# Side chains at the interface of a minibinder and a GIY-YIG nuclease family protein

The starting design was an 83-residue helical minibinder, modelled against a GIY-YIG nuclease family protein from a Candidatus Aenigmatarchaeota archaeon. All structures and binding effects described here were computed, and none was measured.

Target sequence: MGKGVYALIIKLDKEKTIPVGKLGFITFKPGFYVYAGSAMNSLEKRIQRHFSKTKALHWHIDYFLLHAKPLEARTLEKPKHWECRLARFLEKISDSFIPKFGSSDCKCKSHLFFFQKDPRKSKAFQRKFNNR

Starting design: DASEELIRLVAEKGIVDPDEVRRFIRQIRREMRKPGMDERKVRRQIRALFGSLLPAFADDPELRRAVRRAGRAMAREARRRAQ

Predicted structure:
């Protein structure tokens, strides 16, 4: 897989307070999360890195994934500016979001979105990735 | 002291930015110094920081020991200030 954007689906089993880079200590509700990201070299390598247990902590998502389990990723082979389009779509369908998470490089309110129910069972989510 | 040792070791190993570790420690100590310290919040933050650092250093026993020592020392400091 080359370059594009992705939605990483994540499960957090219990409430956790997590240090998240410059955002400080954030308390996360148990449930499902979707992270919107991009990879301009290799989607496969970027996604593999998220599933790795041993890595340097460079991004906000790295801190979160110390405590939450990545389940799968859905990809779109689109240019980098689609990362923000994906984030805005996820904002519309999610139950809430983590303010300023992963958004230092863009005007999106967040790149991490909370879902009470598994987003993979949402028709809106399915249509976004199944109709690509 | 235990915090200084941890930060020195973190700088040597390079897995986490030592300035971020220092900043979180300062944030926790700032909470401890507040009049009417919120002891539950302080304990939660200590556990969050040091509980995150342990898995980040999974393959380094020296760092893990330093993390545990620093976490215990900070928890003791928090208990003393709560009295």

The binder's second and third helices gathered around Phe25, on a strand of the target, touching it through Phe24, Gln27, Ile28, Gln45, Ala48 and Leu49. Binder Phe24 also lay across target Pro19, Val20, Gly21 and Gly24, while binder Arg44 and Ala48 rested on target Thr17.

Along a target helix, binder Glu20 hydrogen-bonded to Tyr63 and binder Ser52 to His67, with the serine also touching target Pro19. A binder loop met target Leu57 through Ile15 and Val16. Each step below was compared with the working design, meaning the best design up to that point.

## The target strands around Thr17 and Phe25

In step 1, the binder was altered by I15V+F24Y+R44F, and its predicted grip on the target was greatly loosened. Binder Ile15 had shared a backbone hydrogen bond with target Leu57, Phe24 had covered the patch around target Pro19 and Phe25, and Arg44 had leaned on target Thr17. The variant could not be placed reliably, so its contacts could not single out a cause.

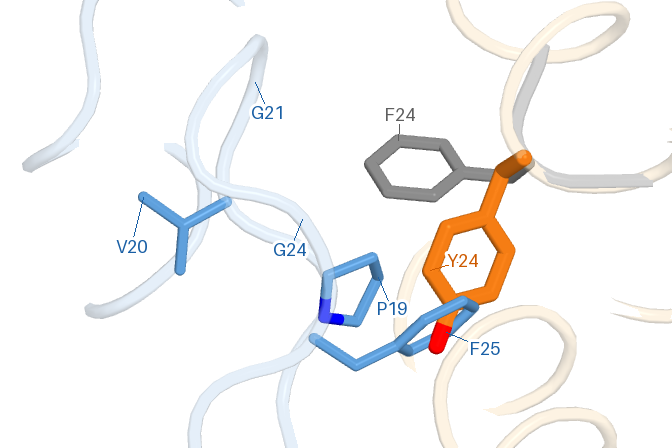
The F24Y mutation with target Pro19, Gly21 and Phe25, showing the old side chain in gray, the new one in orange and target residues in blue. Here and below, any dashes link polar atoms that lie close in one sampled model; only those that persist from model to model count as bonds in the text.

Swapping in R44Q in step 2 left an about equally good predicted binder. Glutamine stayed against target Thr17 and added a hydrogen bond to it. Such a bond may gain little when both partners could bond to water instead. The starting design was retained.

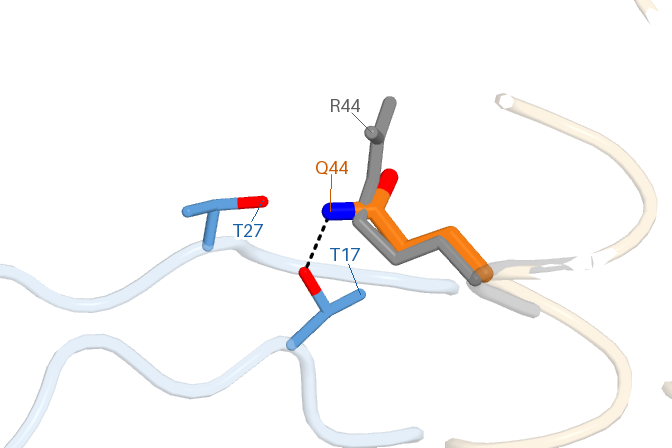
The R44Q mutation beside target Thr17 and Thr27.

For Q45Y, in step 3, the computed affinity improved on that of the working design. Both the old glutamine and the new tyrosine, on the binder's third helix, lay against target Phe25. An aromatic ring probably offered that phenylalanine a broader, less polar surface than an amide did. Q45Y was carried forward.

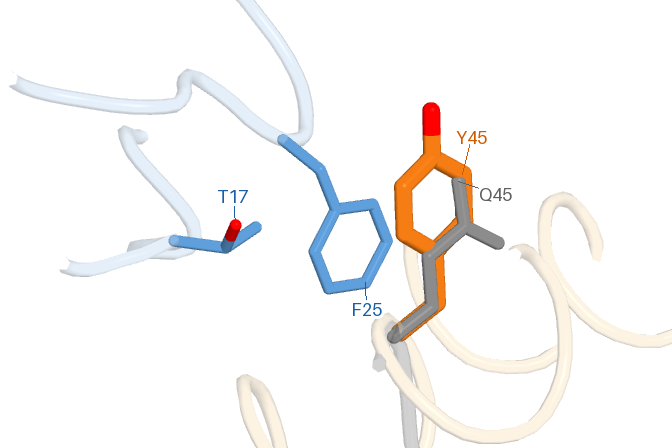
The Q45Y mutation with target Thr17 and Phe25.

R44S+A48L+L49F, placed in the working design in step 4, shifted predicted binding very unfavorably. The original third-helix residues had covered target Thr17 and Phe25, and no dependable arrangement emerged with their replacements. Enlarging the neighboring binder residues Ala48 and Leu49 may have overfilled a close fit, although the three mutations were not separated here.

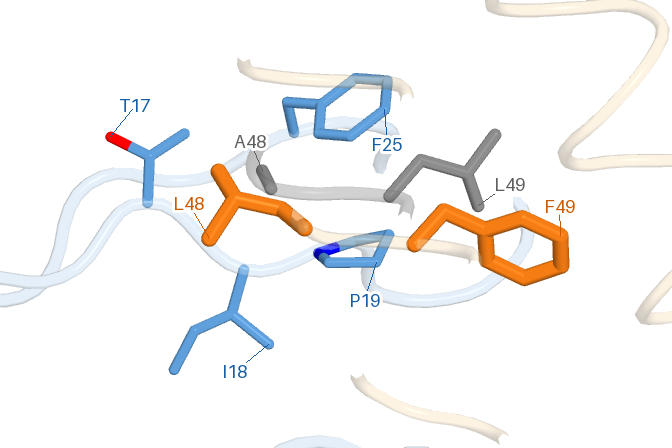
The A48L and L49F mutations with target Thr17, Ile18, Pro19 and Phe25.

## The target's Thr54, Tyr63 and Thr17

In step 5, the calculations indicated that D59E was roughly neutral toward complex formation. Aspartate in this binder loop only grazed target Thr54, as did the longer glutamate. With charge and contact both preserved, there was apparently little to distinguish them, and Asp59 stayed.

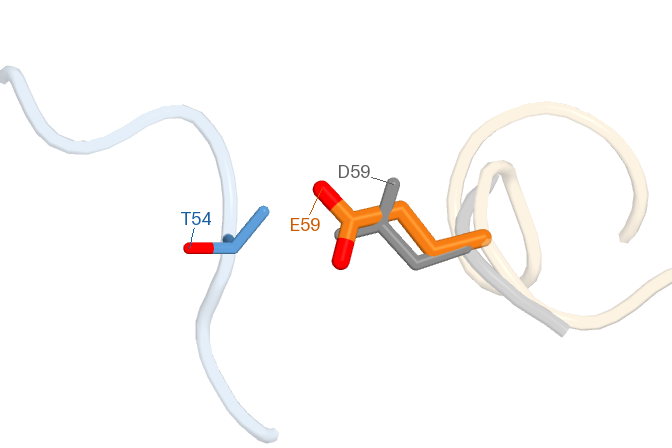
The D59E mutation near target Thr54.

Step 6 altered the binder by E20R+F24Y+D59L, which loosened its modelled grip considerably. Binder Glu20 had hydrogen-bonded to target Tyr63, whereas arginine merely brushed target Leu57, His58 and Tyr63. Binder Tyr24 kept much of the phenylalanine's packing and bonded to the backbone of target Gly21, while binder Leu59 still hardly reached target Thr54. The lost bond and reversed charge at position 20 were a plausible cause, but were not tested alone.

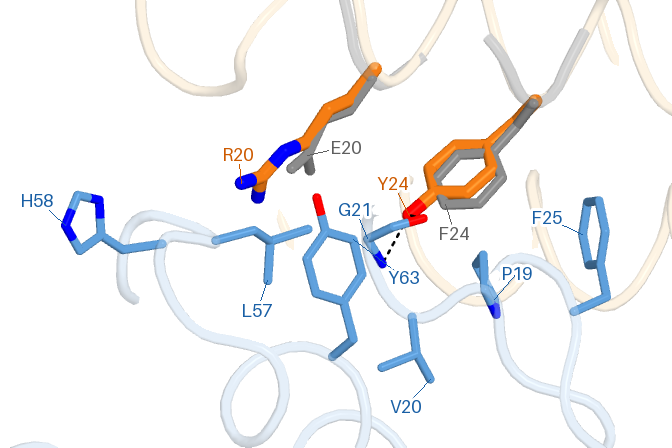
The F24Y and E20R mutations with target Pro19, Gly21, Phe25, Leu57 and Tyr63.

Swapping in R44F alone, in step 7, produced a much weaker predicted binder. Arginine had rested on target Thr17, but with phenylalanine the binder found no convincing position. A rigid, nonpolar ring may suit this spot less well than a flexible, polar chain. This mutation might therefore have been enough to cause the loss in step 1.

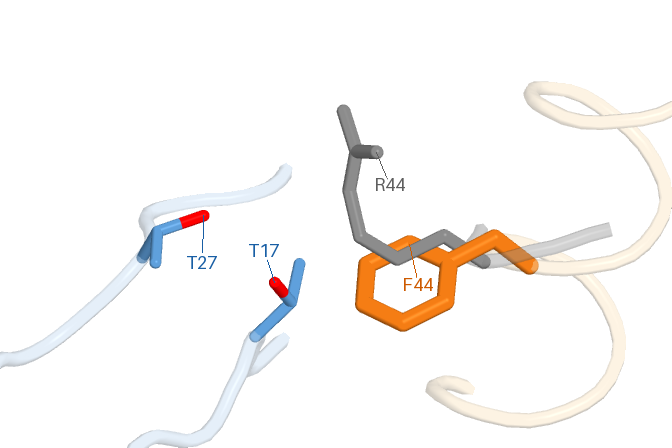
The R44F mutation with target Thr17 and Thr27.

## The target's Leu57 loop and adjoining helix

For V16L, in step 8, the computed affinity fell far below that of the working design. Valine in the binder loop had nestled against target Leu57, and the leucine variant gave no trustworthy complex. Both side chains are hydrophobic, so shape was the likelier issue: leucine is longer and branches farther from the backbone.

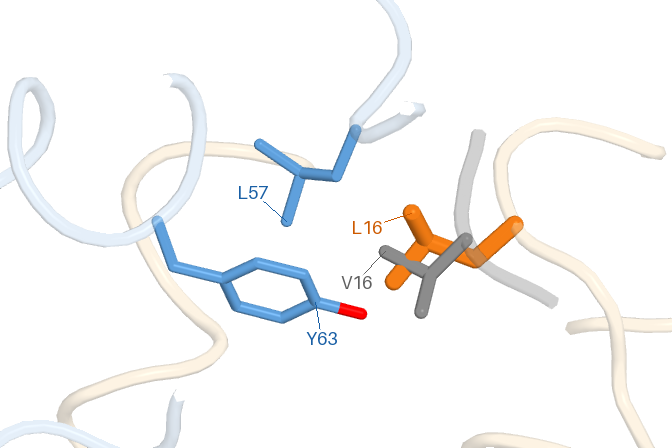
The V16L mutation with target Leu57 and Tyr63.

When I15L+E20H+P55L was placed in the working design in step 9, predicted binding shifted very favorably. Binder Leu15 preserved the backbone hydrogen bond with target Leu57. Binder His20 lay against target Pro19 and Tyr63, replacing the glutamate's hydrogen bond to that tyrosine. On the third helix, Leu55 reached target Leu66 and His67, where proline had made no lasting contact.

Broader coverage of the target helix probably helped, and leucine also suits a helical backbone better than proline does. The gain could not be assigned to any one mutation, and all three joined Q45Y in the working design.

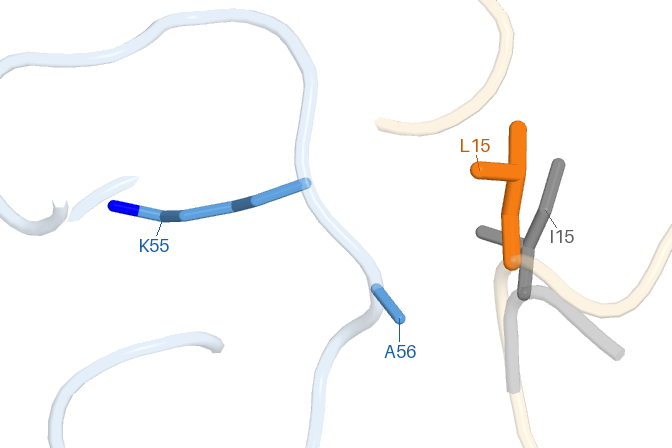
The I15L mutation beside target Lys55 and Ala56.

The calculations for step 10 indicated that H20F+L49D+L55P strongly disfavored complex formation. Binder His20 and Leu55 had touched the target helix, and Leu49 had touched target Phe25, but the variant had no well-defined binding mode. Putting a charge against a nonpolar ring, restoring the proline and removing histidine's polar nitrogens could each have contributed.

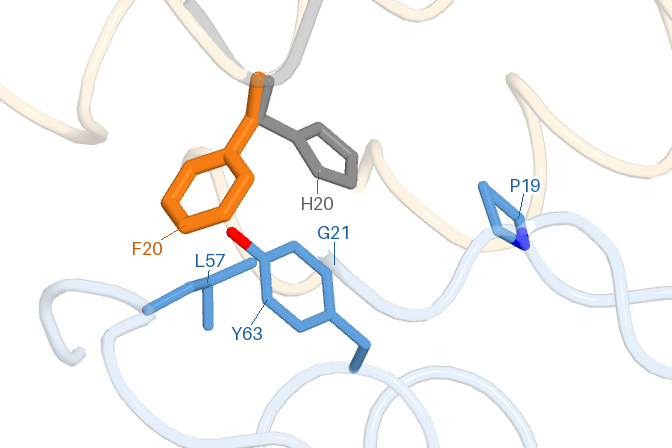
The H20F mutation with target Pro19, Gly21, Leu57 and Tyr63.

## The target surface from Thr17 to Gly24

In step 11, the updated working design was altered by R44F, and its predicted grip was sharply loosened. As before, exchanging the arginine that lay on target Thr17 left the binder's placement uncertain. The gains made elsewhere apparently could not offset a phenylalanine here.

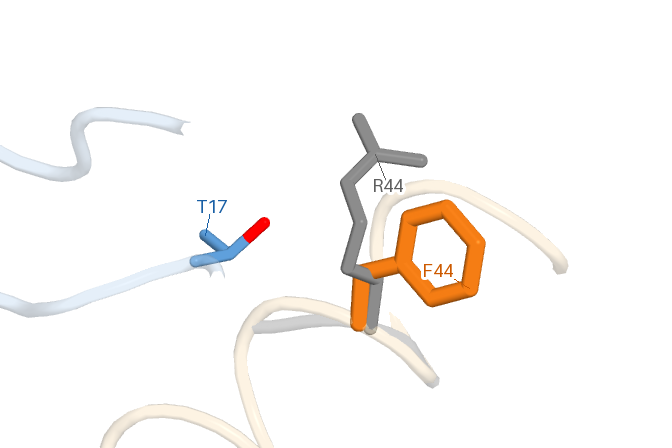
The R44F mutation with target Thr17.

Swapping in H20Q in step 12 left a far weaker binder in the model. Histidine had touched target Pro19 and Tyr63, whereas glutamine kept only Tyr63, and binder Leu55 also lost its contact with target Leu66. The flat histidine ring may have helped seat the binder across both strand and helix, so that its removal was felt at a distance.

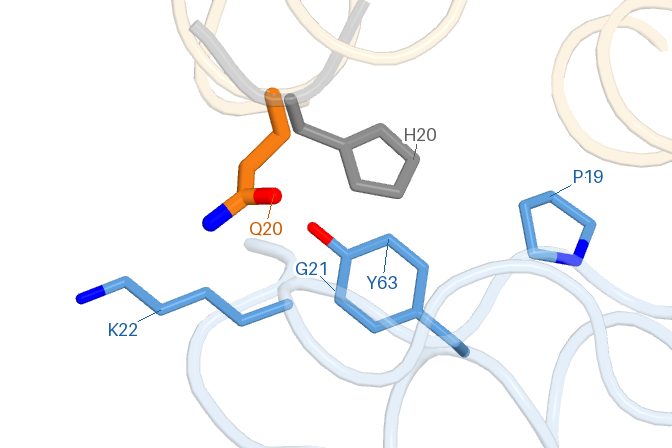
The H20Q mutation with target Pro19, Gly21, Lys22 and Tyr63.

For F24M, in step 13, the computed affinity showed no real departure from the working design. Methionine on the binder's second helix kept the contacts with target Pro19, Gly24 and Phe25, giving up Gly21. A flexible hydrophobic chain seemed able to stand in for the ring, but it offered no advantage and binder Phe24 remained.

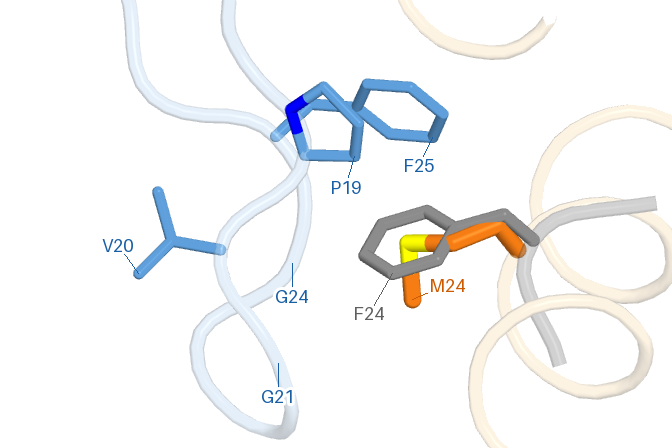
The F24M mutation with target Pro19, Gly21, Gly24 and Phe25.

## The binder's loops and third helix

G14W, introduced into the working design in step 14, moved predicted binding far in the unfavorable direction. This loop glycine had only skimmed target Ala56, yet the tryptophan variant could not be positioned with any certainty. So slight a contact did not explain the loss. The loop may have needed glycine's backbone freedom, or lacked room for a large ring.

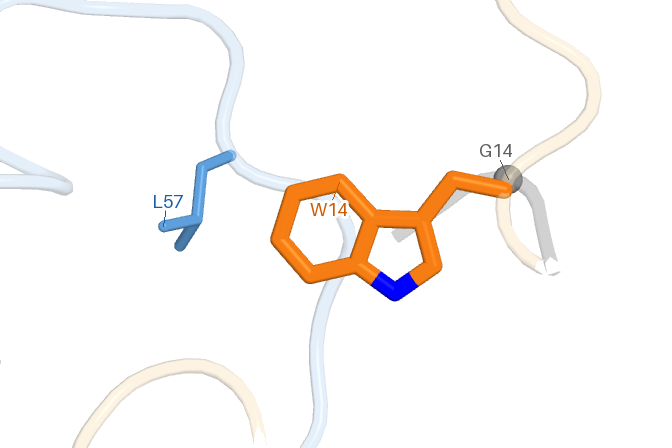
The G14W mutation with target Leu57.

In step 15, the calculations indicated that L49Q heavily disfavored complex formation. Binder Leu49 had pressed against target Phe25, and glutamine yielded no reliable complex. A hydrophobic side chain was probably needed here, for the interface or for the binder's own fold. That reading also fitted step 10, which included aspartate, while step 4 hinted that size might matter too.

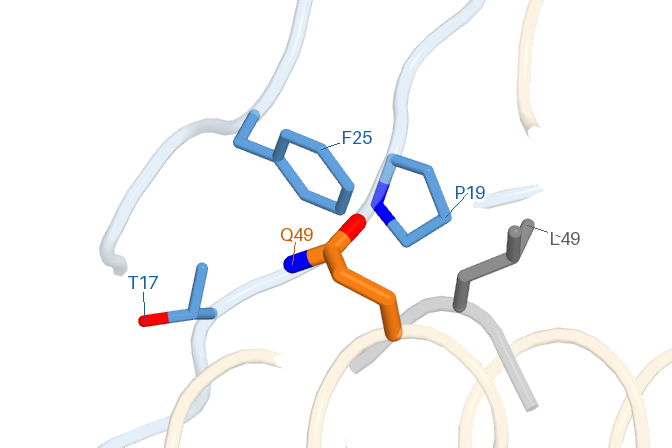
The L49Q mutation with target Thr17, Pro19 and Phe25.

The binder was altered by L15K+R44T+S52I in step 16, and its expected grip became much looser. Binder Lys15 kept the backbone bond with target Leu57 and added contact with target Ala56, while Thr44 still met target Thr17. Binder Ile52 touched target Pro19, Tyr63 and Leu66 but lacked the serine's hydrogen bond to target His67.

Elsewhere, binder Arg23 gained contact with target Lys22 and binder Phe24 with target Tyr63, but binder Leu55 and Ala56 both came away from target Leu66. The bulkier isoleucine may have displaced them, though its effect was not isolated. New contacts did not guarantee a better prediction.

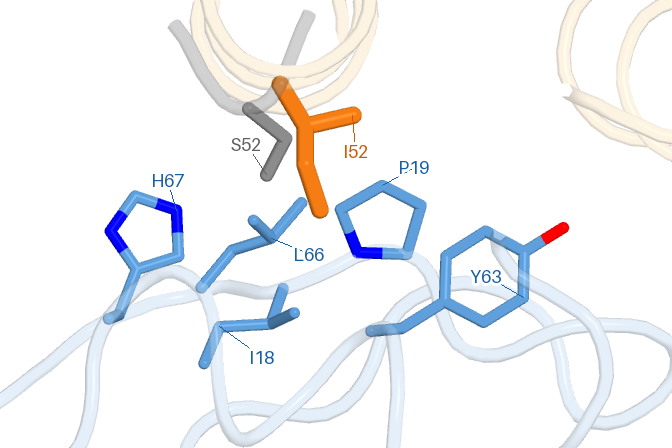
The S52I mutation with target Pro19, Tyr63, Leu66 and His67.

Swapping in D59H in step 17 left the binder about as good as before in the prediction. Histidine settled against target Thr54, which aspartate had scarcely reached, and binder Phe24 picked up target Tyr63. Closer contact with Thr54 seemed to be worth little, and the mutation was not kept.

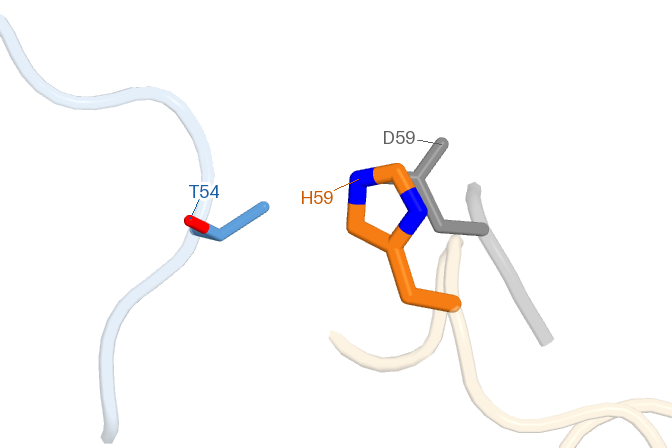
The D59H mutation near target Thr54.

For R44S, in step 18, the computed affinity was essentially unchanged. Serine gave up most of the arginine's contact with target Thr17, while binder Phe24 gained target Tyr63 and binder Ala56 gained target Leu57. Arg44 was retained, but its length and charge appeared dispensable. This pointed toward A48L, L49F or both as the trouble in step 4, although the surrounding design had since changed.

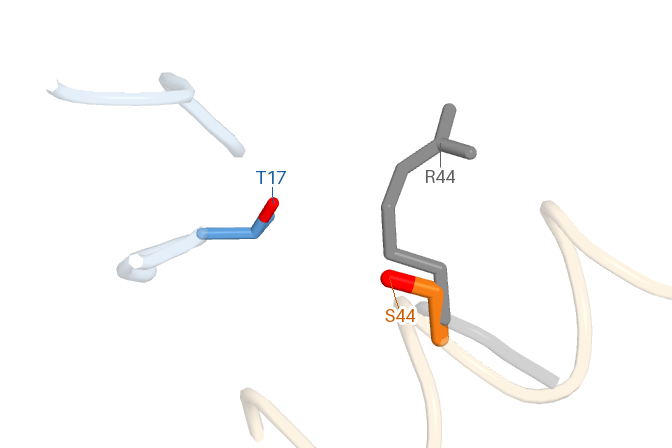
The R44S mutation beside target Thr17.

## The target patch around Gly21

F24W, placed in the working design in step 19, shifted predicted binding favorably. Like phenylalanine, tryptophan lay against target Pro19, Gly21 and Phe25. It gave up target Gly24, reached target Tyr63 and hydrogen-bonded to the backbone of Gly21, while binder Arg23 gained contact with target Lys22.

The indole probably helped by combining a broad surface with a hydrogen-bond donor. Tyrosine had also bonded to Gly21 in step 6, but the accompanying mutations obscured its own effect. F24W was carried forward.

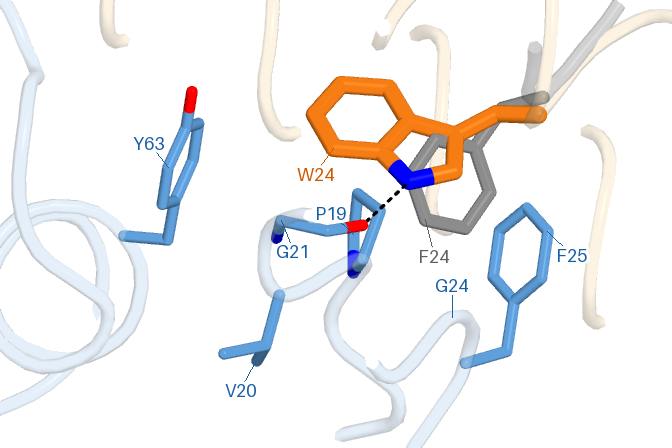
The F24W mutation with target Pro19, Gly21, Phe25 and Tyr63.

## The interface as a whole

The best design overall carried I15L+E20H+F24W+Q45Y+P55L. It was predicted to bind far better than the starting design, and its interface was modelled with confidence.

Final design: DASEELIRLVAEKGLVDPDHVRRWIRQIRREMRKPGMDERKVRRYIRALFGSLLLAFADDPELRRAVRRAGRAMAREARRRAQ

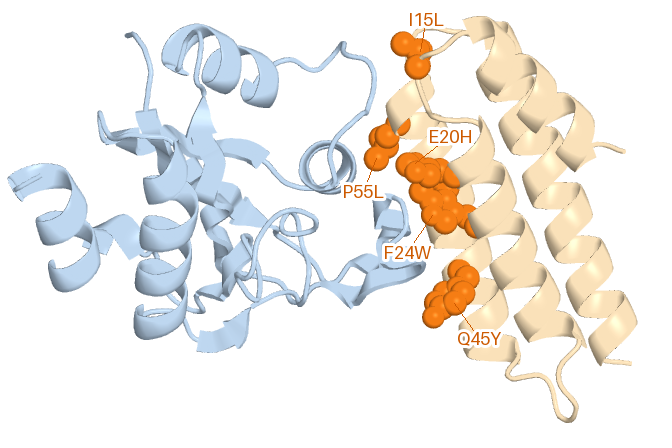
The whole final complex, with the target in pale blue, the binder in pale orange and the side chains that differ from the start as orange spheres.

The predictions favored a largely hydrophobic cradle for target Phe25, formed by binder Trp24, Gln27, Ile28, Tyr45, Ala48 and Leu49. Tyrosine at 45 and tryptophan at 24 each helped individually, the latter bridging the target's strands and helix. Along that helix, the models favored binder His20, which in the final complex hydrogen-bonded to target Tyr63 and touched target Gly21. It was accompanied by a small, polar Ser52 bonded to target His67 and a hydrophobic Leu55 against target Leu66 and His67, though neither position was varied alone.

Beside target Leu57, the predictions favored keeping binder Gly14 and Val16 on either side of the backbone hydrogen bond from position 15. Binder position 44 accepted arginine, glutamine or serine, and position 59 mattered little among the single mutations tried. The clearest binder choices to avoid were tryptophan at 14, leucine at 16, glutamine at 20 or 49, and phenylalanine at 44. Added bulk at 48, 49 or 52 also looked unfavorable for predicted binding, on the weaker evidence of combined mutations.